Mutating an antibody against UDP-glycosyltransferase 87A2, trial by trial

Target, UDP-glycosyltransferase 87A2 from Mesangiospermae (possibly one domain of it): MERPATDCCHVVAMPYPGRGHINPMMNICEEIVSRKPHNILITFVVTEEWLGLIRPRNRPSMHDNIRFVTIPNVVPSEHDRSKDLDAFVEAVFRKMEGPFEELLDRIEVPVSAIVADSHLLWALDVGNRRNIPVASLWPMSASVFSVIYHFELLKQNGHLPVQLSVDTGLTSKSEDMK

Starting antibody Fv, with residues numbered sequentially along each chain: VH: DVQLQESGPSLVKPSQTLSLTCSVTGDSIKGDYWSWIRKFPGNRLEYMGYVSKGDRTRYNPSLKSRISITRDTSKNQYYLDLNSVTTEDTATYYCANLLKLYWGQGTLVTVSA VL: DIVLTQSPATLSVTPGNSVSLSCRASQSVSNFLHWYQQKSHESPRLLIKYANTLGSGIPSRFSGSGSGTDFTLSINSVETEDFGMYFCQQFLPALTTFGGGTKLEIK

The predicted pose of the binder on its target:
């Protein structure tokens, strides 16, 4: 990454695994960085499988402010999801939290906020434990303006890292959660 | 075989605290998301909230600060406390596992003088 | 809040005929919608999870379809044991909501 650390608001985006959730969240992230008033770095987290499934769509001419990182394939393959949807959903709710926390431990740029799919209940708990604000949103219905508004508030406070822990309530009061 | 069983008073006076216990057998409450749901007269269902590992809670905003959901992992039980009840809190109360969709049998709580 | 609107409120059917019950969400819930049956004085019984996946032990005459905002529960050849209330539930971790129900009754 080539951005100065003092200008950086680092957002970790954690979609629910599935094309219908990943694509809308990626569109929101692309819109956020394209507005450039925020100097935002986005770490977009997917499983190893999904990185392969989405890679052709991320041409070198796309936004350099979005980087993709992976967690292990702890959920059943997308090709096997329909064979046992219950097992797939169970794995999402029970097996992704650990790998996500391990990823956060390895992230070198301090994380200012997490944007997570509202179905990832554990993401709220992770942010709470780490004093990182979480925007919990339903990506198909999320207003880009609501997400940007929350990031403006976080950016104003996030240039002072100690202030990020004060807004843990944003995830429970976010207009996107309603 | 997993069973959830509600227990507590069937009658509570207005302004008091409604307190219920959910006893869980066949599964541990140390993990997962353990919920309370109520059904009003007229068959309207309302999700009240949950408690999860680390004693973290999420509550329905309509219940504001009146609600508290807690657990005791040594007894494998979790609890509902609803403060300052009115007759509008009369309902059948269910404990439930949020993700595995287990429901208790339900207990009717009537709020009246 | 996501509002689930079930229709019709009451559906009268002669045993042996087939019926469809509707649940419409005020905004997309993808496939995160469950269907329950509830008889008087009983807890809800899970019929369909994730829009179209049959619950354990549920007869194959029950099926679910739809995604996004429009969902349907279908019962082929209704049996007398099927009469009762039917609810849909959307599963969003921030706030789960339920539909108002459809009463299935004998014609």
């Amino acid at each position: 990454m080539e951005r100065p650390a003092t200008d950086c608001c680092h957002v970790v985006a954690m979609p629910y695994p599935g094309r219908g959730h990943i694509n809308p969240m990626m569109n929101i992230c692309e819109e956020i960085v394209s507005r450039k008033p925020h100097n935002i770095l986005i770490t977009f987290v997917v499983t190893e499988e999904w990185l392969g499934l989405i890679r052709p769509r991320n041409r070198p001419s796309m936004h350099d402010n979005i980087r993709f990182v992976t967690i292990p394939n702890v959920v059943p393959s997308e090709h096997d999801r329909s064979k046992d949807l219950d097992a797939f959903v169970e794995a999402v709710f029970r097996k992704m939290e650990g790998p996500f926390e391990e990823l956060l431990d390895r992230i070198e740029v301090p994380v200012s906020a997490i944007v997570a799919d509202s179905h990832l209940l554990w993401a709220l708990d992770v942010g709470n434990r780490r004093n990182i604000p979480v925007a919990s949103l339903w990506p198909m219905s999320a207003s880009v303006f609501s997400v940007i508004y929350h990031f403006e508030l976080l950016k104003q406070n996030g240039h002072l890292p100690v202030q990020l822990s004060v807004d843990t309530g944003l995830t429970s009061k976010s207009e996107d959660m309603k | 075989d997993v069973q959830l069983q509600e227990s507590g008073p069937s009658l509570v006076k207005p302004s008091q605290t409604l307190s219920l216990t959910c006893s869980v057998t066949g599964d541990s409450i140390k993990g997962d998301y353990w919920s309370w749901i109520r059904k009003f007269p007229g068959n309207r269902l309302e999700y009240m909230g949950y408690v999860s590992k680390g004693d973290r809670t999420r509550y329905n905003p309509s219940l504001k600060s009146r609600i508290s959901i807690t657990r005791d992992t040594s007894k494998n039980q979790y609890y509902l406390d609803l403060n300052s009840v009115t007759t509008e809190d009369t309902a059948t109360y269910y404990c439930a596992n949020l993700l595995k969709l287990y429901w208790g049998q339900g207990t009717l709580v009537t709020v009246s003088a | 809040d996501i509002v689930l609107t079930q229709s019709p409120a009451t559906l009268s059917v002669t045993p042996g005929n087939s019926v469809s019950l509707s649940c419409r969400a005020s905004q997309s819930v993808s496939n995160f919608l469950h269907w329950y049956q509830q008889k008087s004085h009983e807890s809800p019984r899970l019929l369909i999870k994730y829009a179209n996946t049959l619950g354990s032990g549920i007869p194959s005459r029950f099926s679910g379809s739809g995604s996004g905002t429009d969902f349907t529960l279908s019962i082929n050849s209704v049996e007398t044991e099927d009469f009762g209330m039917y609810f849909c539930q959307q599963f969003l971790p921030a706030l789960t909501t339920f539909g108002g129900g459809t009463k299935l009754e004998i014609k």

All structures here are computed, and each effect was inferred by comparing a structure prediction model's interface scores; nothing was measured.

Trial 1 made the mutation F32Q in CDR-L1 of the light chain. In the starting design, the incumbent at this point, light Phe32 lay against the target's Tyr16 and His119. The change was predicted to weaken binding, so the incumbent stayed. The model could not place Gln32 reliably, which leaves its new contacts unknown. A likely reason is that a polar, non-aromatic side chain is a poor substitute for a phenyl ring beside two aromatic residues.

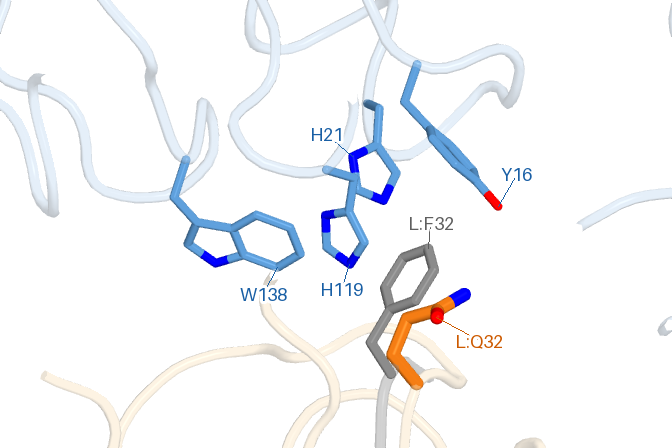
Light-chain F32Q, with the old side chain in gray, the new one in orange and target residues Tyr16, His21, His119 and Trp138 in blue. Each close-up shows one of several predicted models, with close polar atoms joined by dashes; only those that persist from model to model count as bonds in the text.

Trial 2 combined two light-chain mutations, Y50F/P93K. Tyr50, in CDR-L2, rested on the target's Leu85 and Val89, while Pro93, in CDR-L3, touched Ser118, His119 and Leu121. Together they were predicted to weaken binding by a large margin, and neither was kept. Neither new side chain had a trustworthy position. Lysine brings a positive charge to a spot where proline had made nonpolar contacts, which may have hurt, but the pair cannot show how much each mutation contributed.

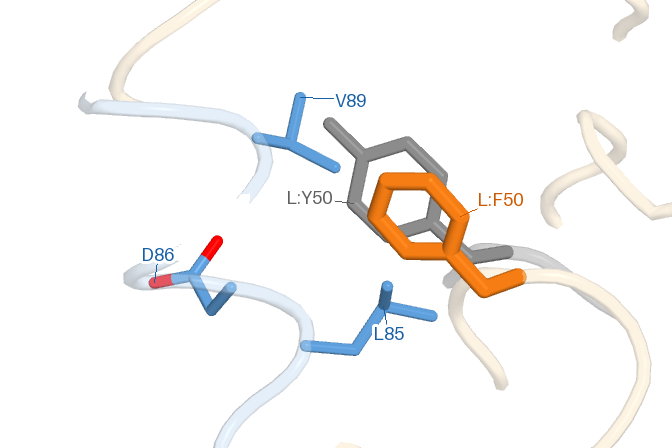
Light-chain Y50F, laid onto the earlier design's pose, with target residues Leu85, Asp86 and Val89.

Trial 3 paired heavy-chain S52L with light-chain P93Y. Heavy Ser52, in CDR-H2, made only slight contact with the target's Asp125; light Pro93 had the same three neighbors as before. Predicted binding was again much weaker, and the incumbent remained the starting design. The model was unsure where both replacements sat. Both are bulkier than the originals, so crowding is possible, though the share of each mutation stays unresolved.

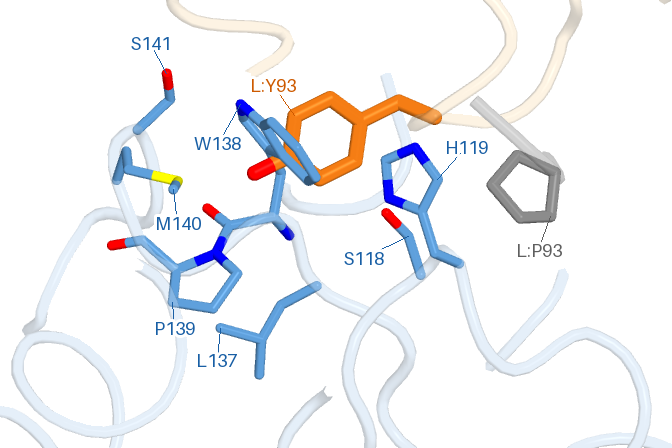
Light-chain P93Y, laid onto the earlier design's pose, with target residues Ser118, His119, Leu137, Trp138, Pro139, Met140 and Ser141.

Trial 4 tested S28V in CDR-L1 of the light chain. Ser28 had met the target's Trp138 through a hydrogen bond from its own backbone. This mutation was predicted to strengthen binding and became part of the incumbent. Val28 now placed its side chain against Trp138, and the whole pose shifted: light Phe32 reached Phe93 and light Phe91 reached Leu121, while light Leu92 and Pro93 gave up some contacts. A nonpolar side chain probably suits the broad aromatic surface of Trp138 better than serine's small polar one.

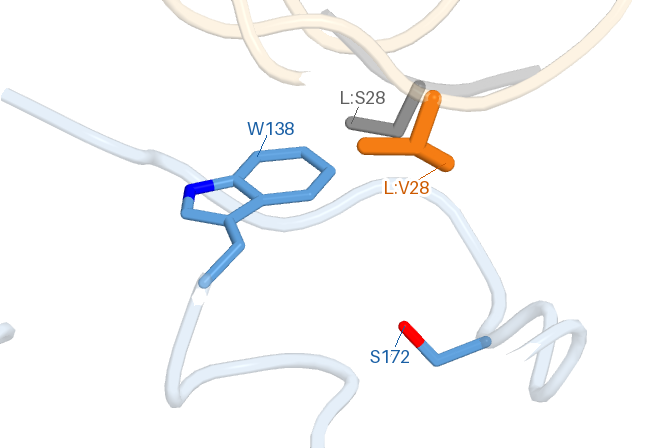
Light-chain S28V, with the old binder laid onto the new pose and target residues Trp138 and Ser172 shown.

Trial 5 returned to light Tyr50 with the single mutation Y50H. The tyrosine still sat on the target's Leu85 and Val89. Histidine was predicted to weaken binding greatly, and Tyr50 was retained. No dependable position emerged for His50. Its smaller, more polar ring may be less at home against leucine and valine.

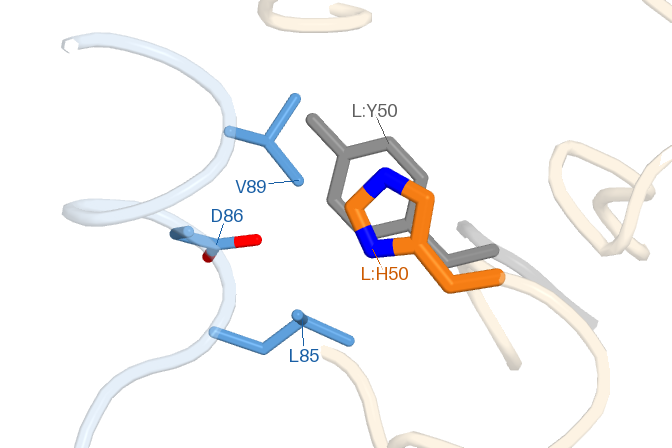
Light-chain Y50H, with target residues Leu85, Asp86 and Val89.

Trial 6 made Y33F in CDR-H1 of the heavy chain, a change that removes only a hydroxyl group. Tyr33 lay against the target's Leu121 and Asp125, and its side chain hydrogen-bonded to Asp125 and to the backbone of Leu121 and Trp122. The mutation was predicted to weaken binding and was not adopted. Phe33 kept its contact with Leu121 but made none of those hydrogen bonds, the likeliest cause of the loss. New salt bridges from heavy Asp27 to Arg94 and from heavy Lys100 to Glu90 evidently did not make up for it.

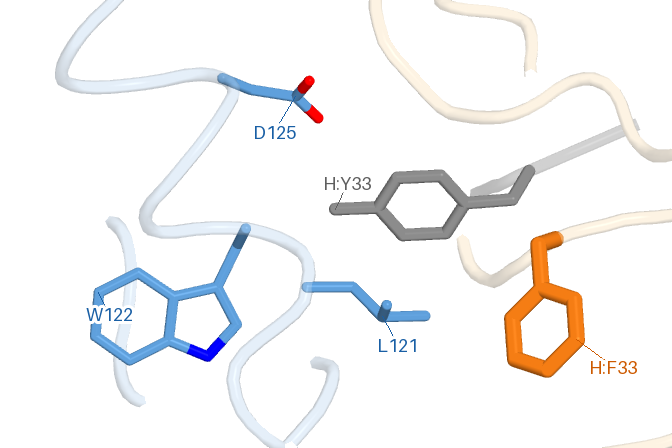
Heavy-chain Y33F, with target residues Leu121, Trp122 and Asp125.

Trial 7 was R58H, in CDR-H2 of the heavy chain. Arg58 had no lasting contact with the target. Even so, the mutation was predicted to strengthen binding, and His58 was carried forward. Histidine made no lasting contact either, so the contacts do not explain the gain.

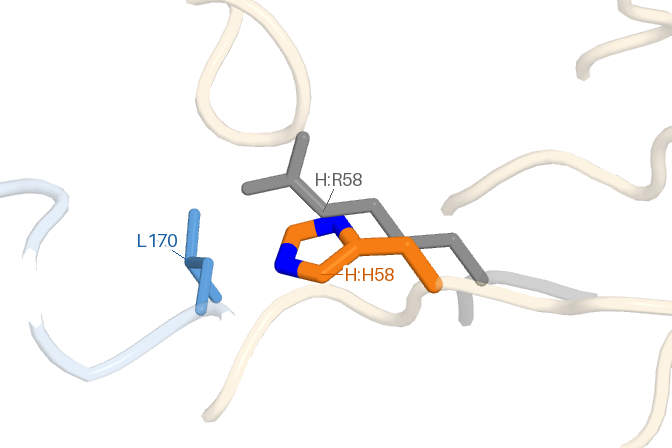
Heavy-chain R58H, with target residue Leu170.

Trial 8 trimmed a side chain in CDR-L3 with light-chain L92V. Leu92 rested against the target's Trp138. Predicted binding was essentially unchanged, and the incumbent kept its leucine. Val92 held the same contact, and light Phe91 gained a backbone hydrogen bond to His119. Both side chains are nonpolar, which probably explains why either is tolerated beside the tryptophan.

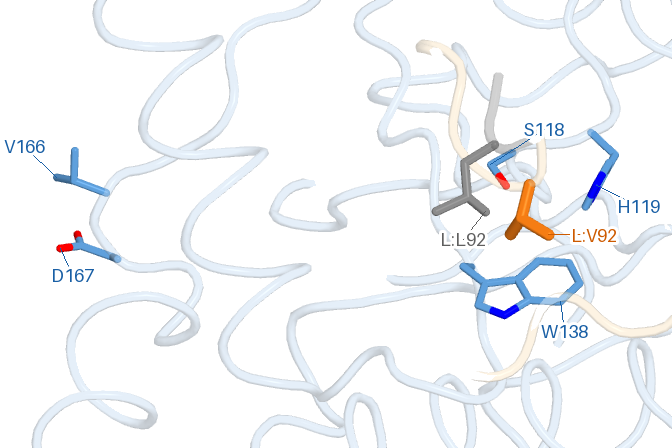
Light-chain L92V, with target residues Ser118, His119, Trp138, Val166 and Asp167.

Trial 9 introduced L95P, also in CDR-L3 of the light chain. Leu95 had no stable contact with the target. The mutation was nevertheless predicted to weaken binding severely, and it was dropped. Pro95 touched nothing consistently, but the pose moved, and the heavy chain lost the hydrogen bonds of Tyr33 and Ser52 to Asp125 and the salt bridge of Lys53 to Glu97. Proline is rigid, so it may have reshaped the loop and disturbed the interface indirectly.

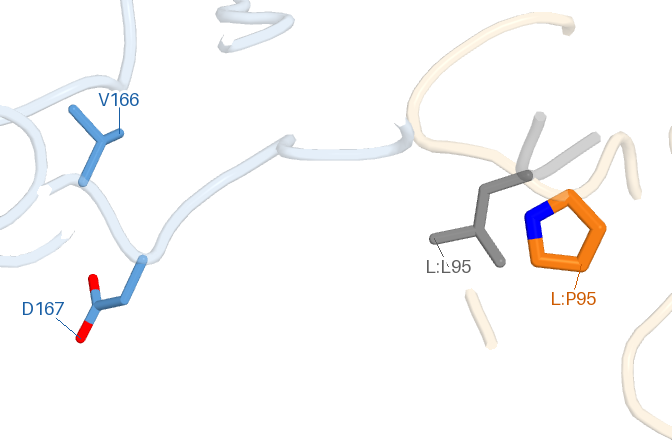
Light-chain L95P, with target residues Val166 and Asp167.

Trial 10 replaced a charged residue in CDR-H1 with the heavy-chain mutation D32Y. Asp32 formed a salt bridge with the target's Arg94. Its replacement was predicted to weaken binding by a wide margin, and Asp32 stayed. Tyr32 found other partners, lying against Leu121 and Trp122 and hydrogen-bonding to Asp125. The pose shifted, however, and heavy Tyr33 and Ser52 lost hydrogen bonds. Losing the negative charge opposite Arg94 was probably costly, and the new contacts did not compensate.

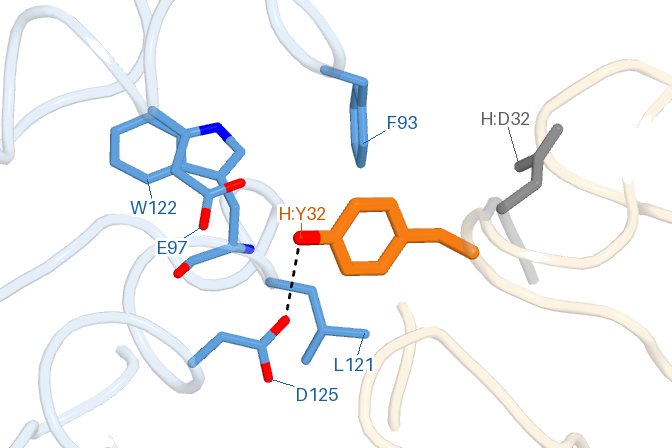
Heavy-chain D32Y, with the old binder laid onto the new pose and target residues Phe93, Glu97, Leu121, Trp122 and Asp125.

Trial 11 placed a small aliphatic residue at heavy position 33 with Y33V. In the incumbent, Tyr33 covered Leu121 and hydrogen-bonded to Asp125 and to the backbone of Trp122. Valine was predicted to weaken binding greatly, and the tyrosine was kept. Val33 could not be positioned with confidence. It has neither the aromatic ring nor the hydroxyl, so it probably cannot replace either kind of contact.

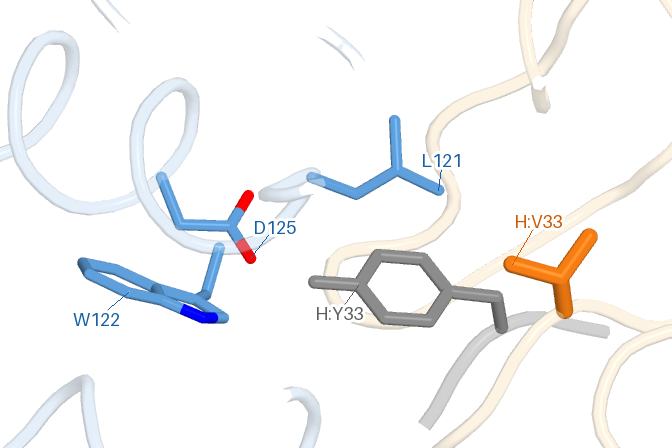
Heavy-chain Y33V, with target residues Leu121, Trp122 and Asp125.

Trial 12 joined heavy-chain Y33W to light-chain F32Y. Heavy Tyr33 had the contacts just described; light Phe32 sat among the target's Tyr16, Val89, Phe93 and His119. The pair was predicted to weaken binding, and both original residues were retained. Trp33 spread over Phe93, Leu121 and Trp122 but formed no hydrogen bonds, while light Tyr32 gained one to Tyr16. The hydrogen bonds lost at heavy position 33 may account for the result, but the two effects were not separated.

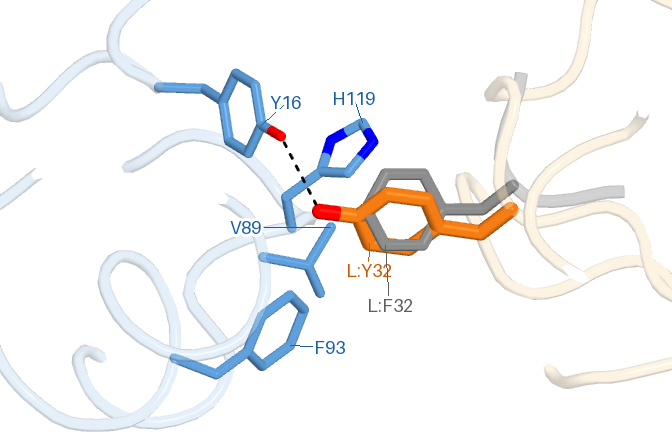
Light-chain F32Y, with target residues Tyr16, Val89, Phe93 and His119.

Trial 13 examined light position 93 alone, with P93S. Pro93 touched the target's Ser118 and Leu121 in the incumbent. Serine was predicted to weaken binding by a large amount, so proline remained. Ser93 kept only the contact with Ser118. The pose also shifted, costing heavy Tyr33 and Ser52 their hydrogen bonds and bringing heavy Arg56 near the similarly charged Arg129. Serine is smaller and more polar, which fits the lost contact with Leu121.

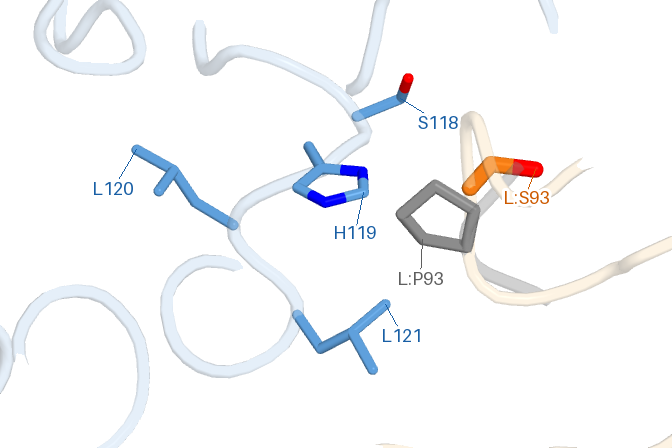
Light-chain P93S, with target residues Ser118, His119, Leu120 and Leu121.

Trial 14 enlarged a nonpolar side chain in CDR-H3 with heavy-chain L99F. Leu99 rested on the target's Phe93. The mutation was predicted to weaken binding greatly, and the incumbent was unchanged. Phe99 still met Phe93 and added Leu121, yet heavy Ser52 lost its hydrogen bond to Asp125 and heavy Arg56 lost its contact with Asn128. The larger ring may have forced small adjustments elsewhere, though the contacts only hint at this.

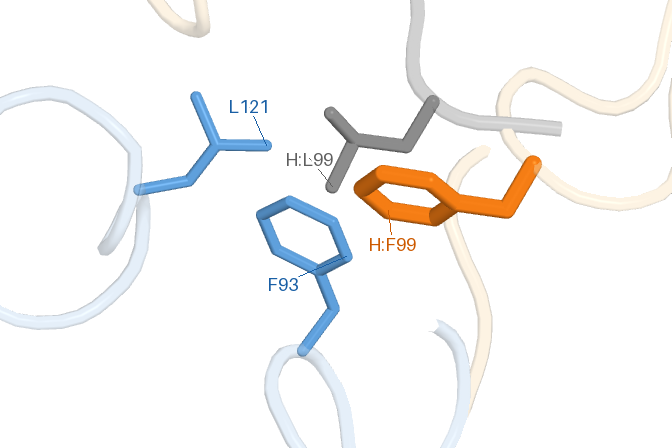
Heavy-chain L99F, with target residues Phe93 and Leu121.

Trial 15 combined heavy-chain K100D, in CDR-H3, with light-chain N31V, in CDR-L1. Lys100 sat close to the target's Arg94, positive beside positive, and Asn31 had no stable target contact. The pair was predicted to strengthen binding, and both mutations entered the incumbent. Asp100 formed a salt bridge with Arg94, while Val31 only grazed Leu85. Swapping a repulsive charge for an attractive one is a plausible source of the gain, but N31V was not tested separately.

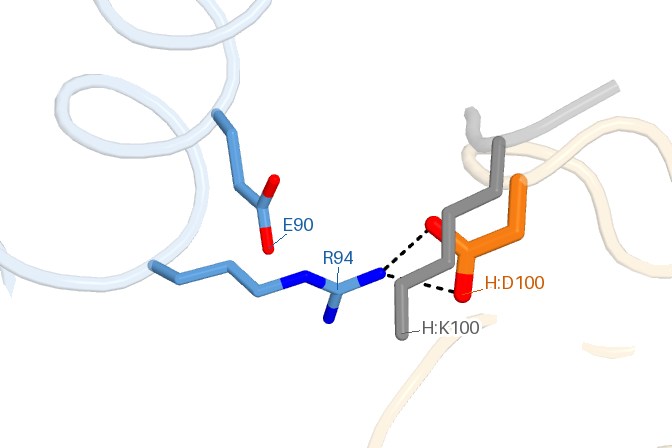
Heavy-chain K100D, with target residues Glu90 and Arg94.

Trial 16 put a long, charged side chain in CDR-L1 with light-chain S30R. Ser30 lay against the target's Trp138. Predicted binding stayed about the same, and serine was kept. Arg30 reached further, touching His21, Trp138 and Met140 and hydrogen-bonding to His21. The contacts do not show why these additions brought no predicted benefit.

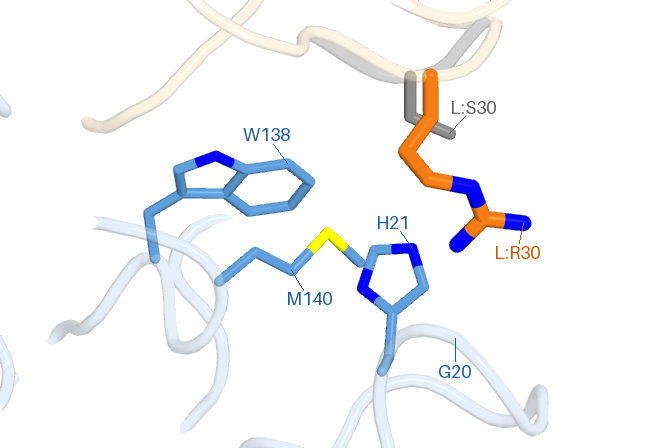
Light-chain S30R, with target residues Gly20, His21, Trp138 and Met140.

The best design overall was therefore the incumbent from trial 15, carrying light-chain S28V and N31V and heavy-chain R58H and K100D. Its binding was predicted to be far stronger than that of the starting antibody.

Final antibody Fv: VH: DVQLQESGPSLVKPSQTLSLTCSVTGDSIKGDYWSWIRKFPGNRLEYMGYVSKGDRTHYNPSLKSRISITRDTSKNQYYLDLNSVTTEDTATYYCANLLDLYWGQGTLVTVSA VL: DIVLTQSPATLSVTPGNSVSLSCRASQVVSVFLHWYQQKSHESPRLLIKYANTLGSGIPSRFSGSGSGTDFTLSINSVETEDFGMYFCQQFLPALTTFGGGTKLEIK

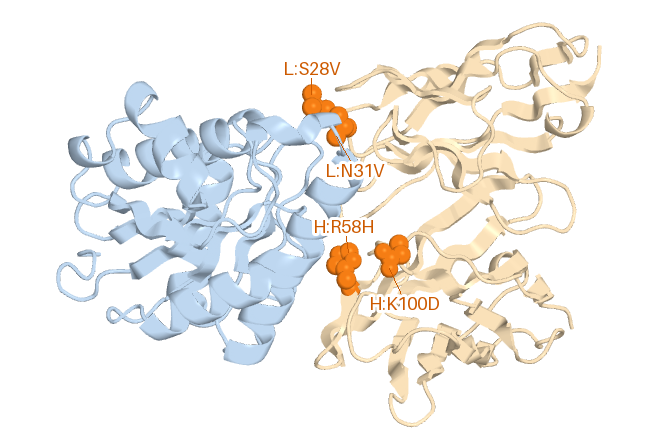
The whole final complex, with the target in pale blue, the binder in pale orange and the side chains that differ from the start as orange spheres.

What the predictions favor at this site begins with charge. The target's Arg94 calls for negative partners. Heavy Asp32 supplies one, and replacing it with tyrosine was very costly; Asp100 supplies another, though its benefit was seen only alongside light N31V. In the final model, heavy Lys53 also pairs with Glu97, heavy Arg56 with Asp125 and light Lys49 with Asp86, but none of these three was tested by mutation.

Heavy position 33 wants tyrosine, whose ring covers Leu121 while its side chain hydrogen-bonds to Asp125 and the backbone of Trp122. Phenylalanine and valine each did worse, as did tryptophan in a pair. Heavy position 99 favors leucine against Phe93 over the larger phenylalanine.

On the light chain, the predictions favor nonpolar or aromatic side chains. Valine at 28 suits the area around Trp138 and Met140, and either leucine or valine serves at 92. Phe32 should not become glutamine; tyrosine there remains unresolved because it was tested only in a pair. Tyr50, beside Leu85 and Val89, should not become histidine, and phenylalanine there was never tested alone. Pro93 is best left in place: serine alone was very costly, and lysine and tyrosine each appeared in pairs that failed badly.

Finally, residues that do not touch the target still matter. Proline at light position 95 was predicted to be very harmful, and histidine at heavy position 58 helpful for reasons the contacts do not reveal. Extra contacts are no guarantee either, as light S30R and heavy L99F showed. The safest course is to keep the central tyrosine and the charge pairs intact, and to avoid changes that shift the pose at their expense.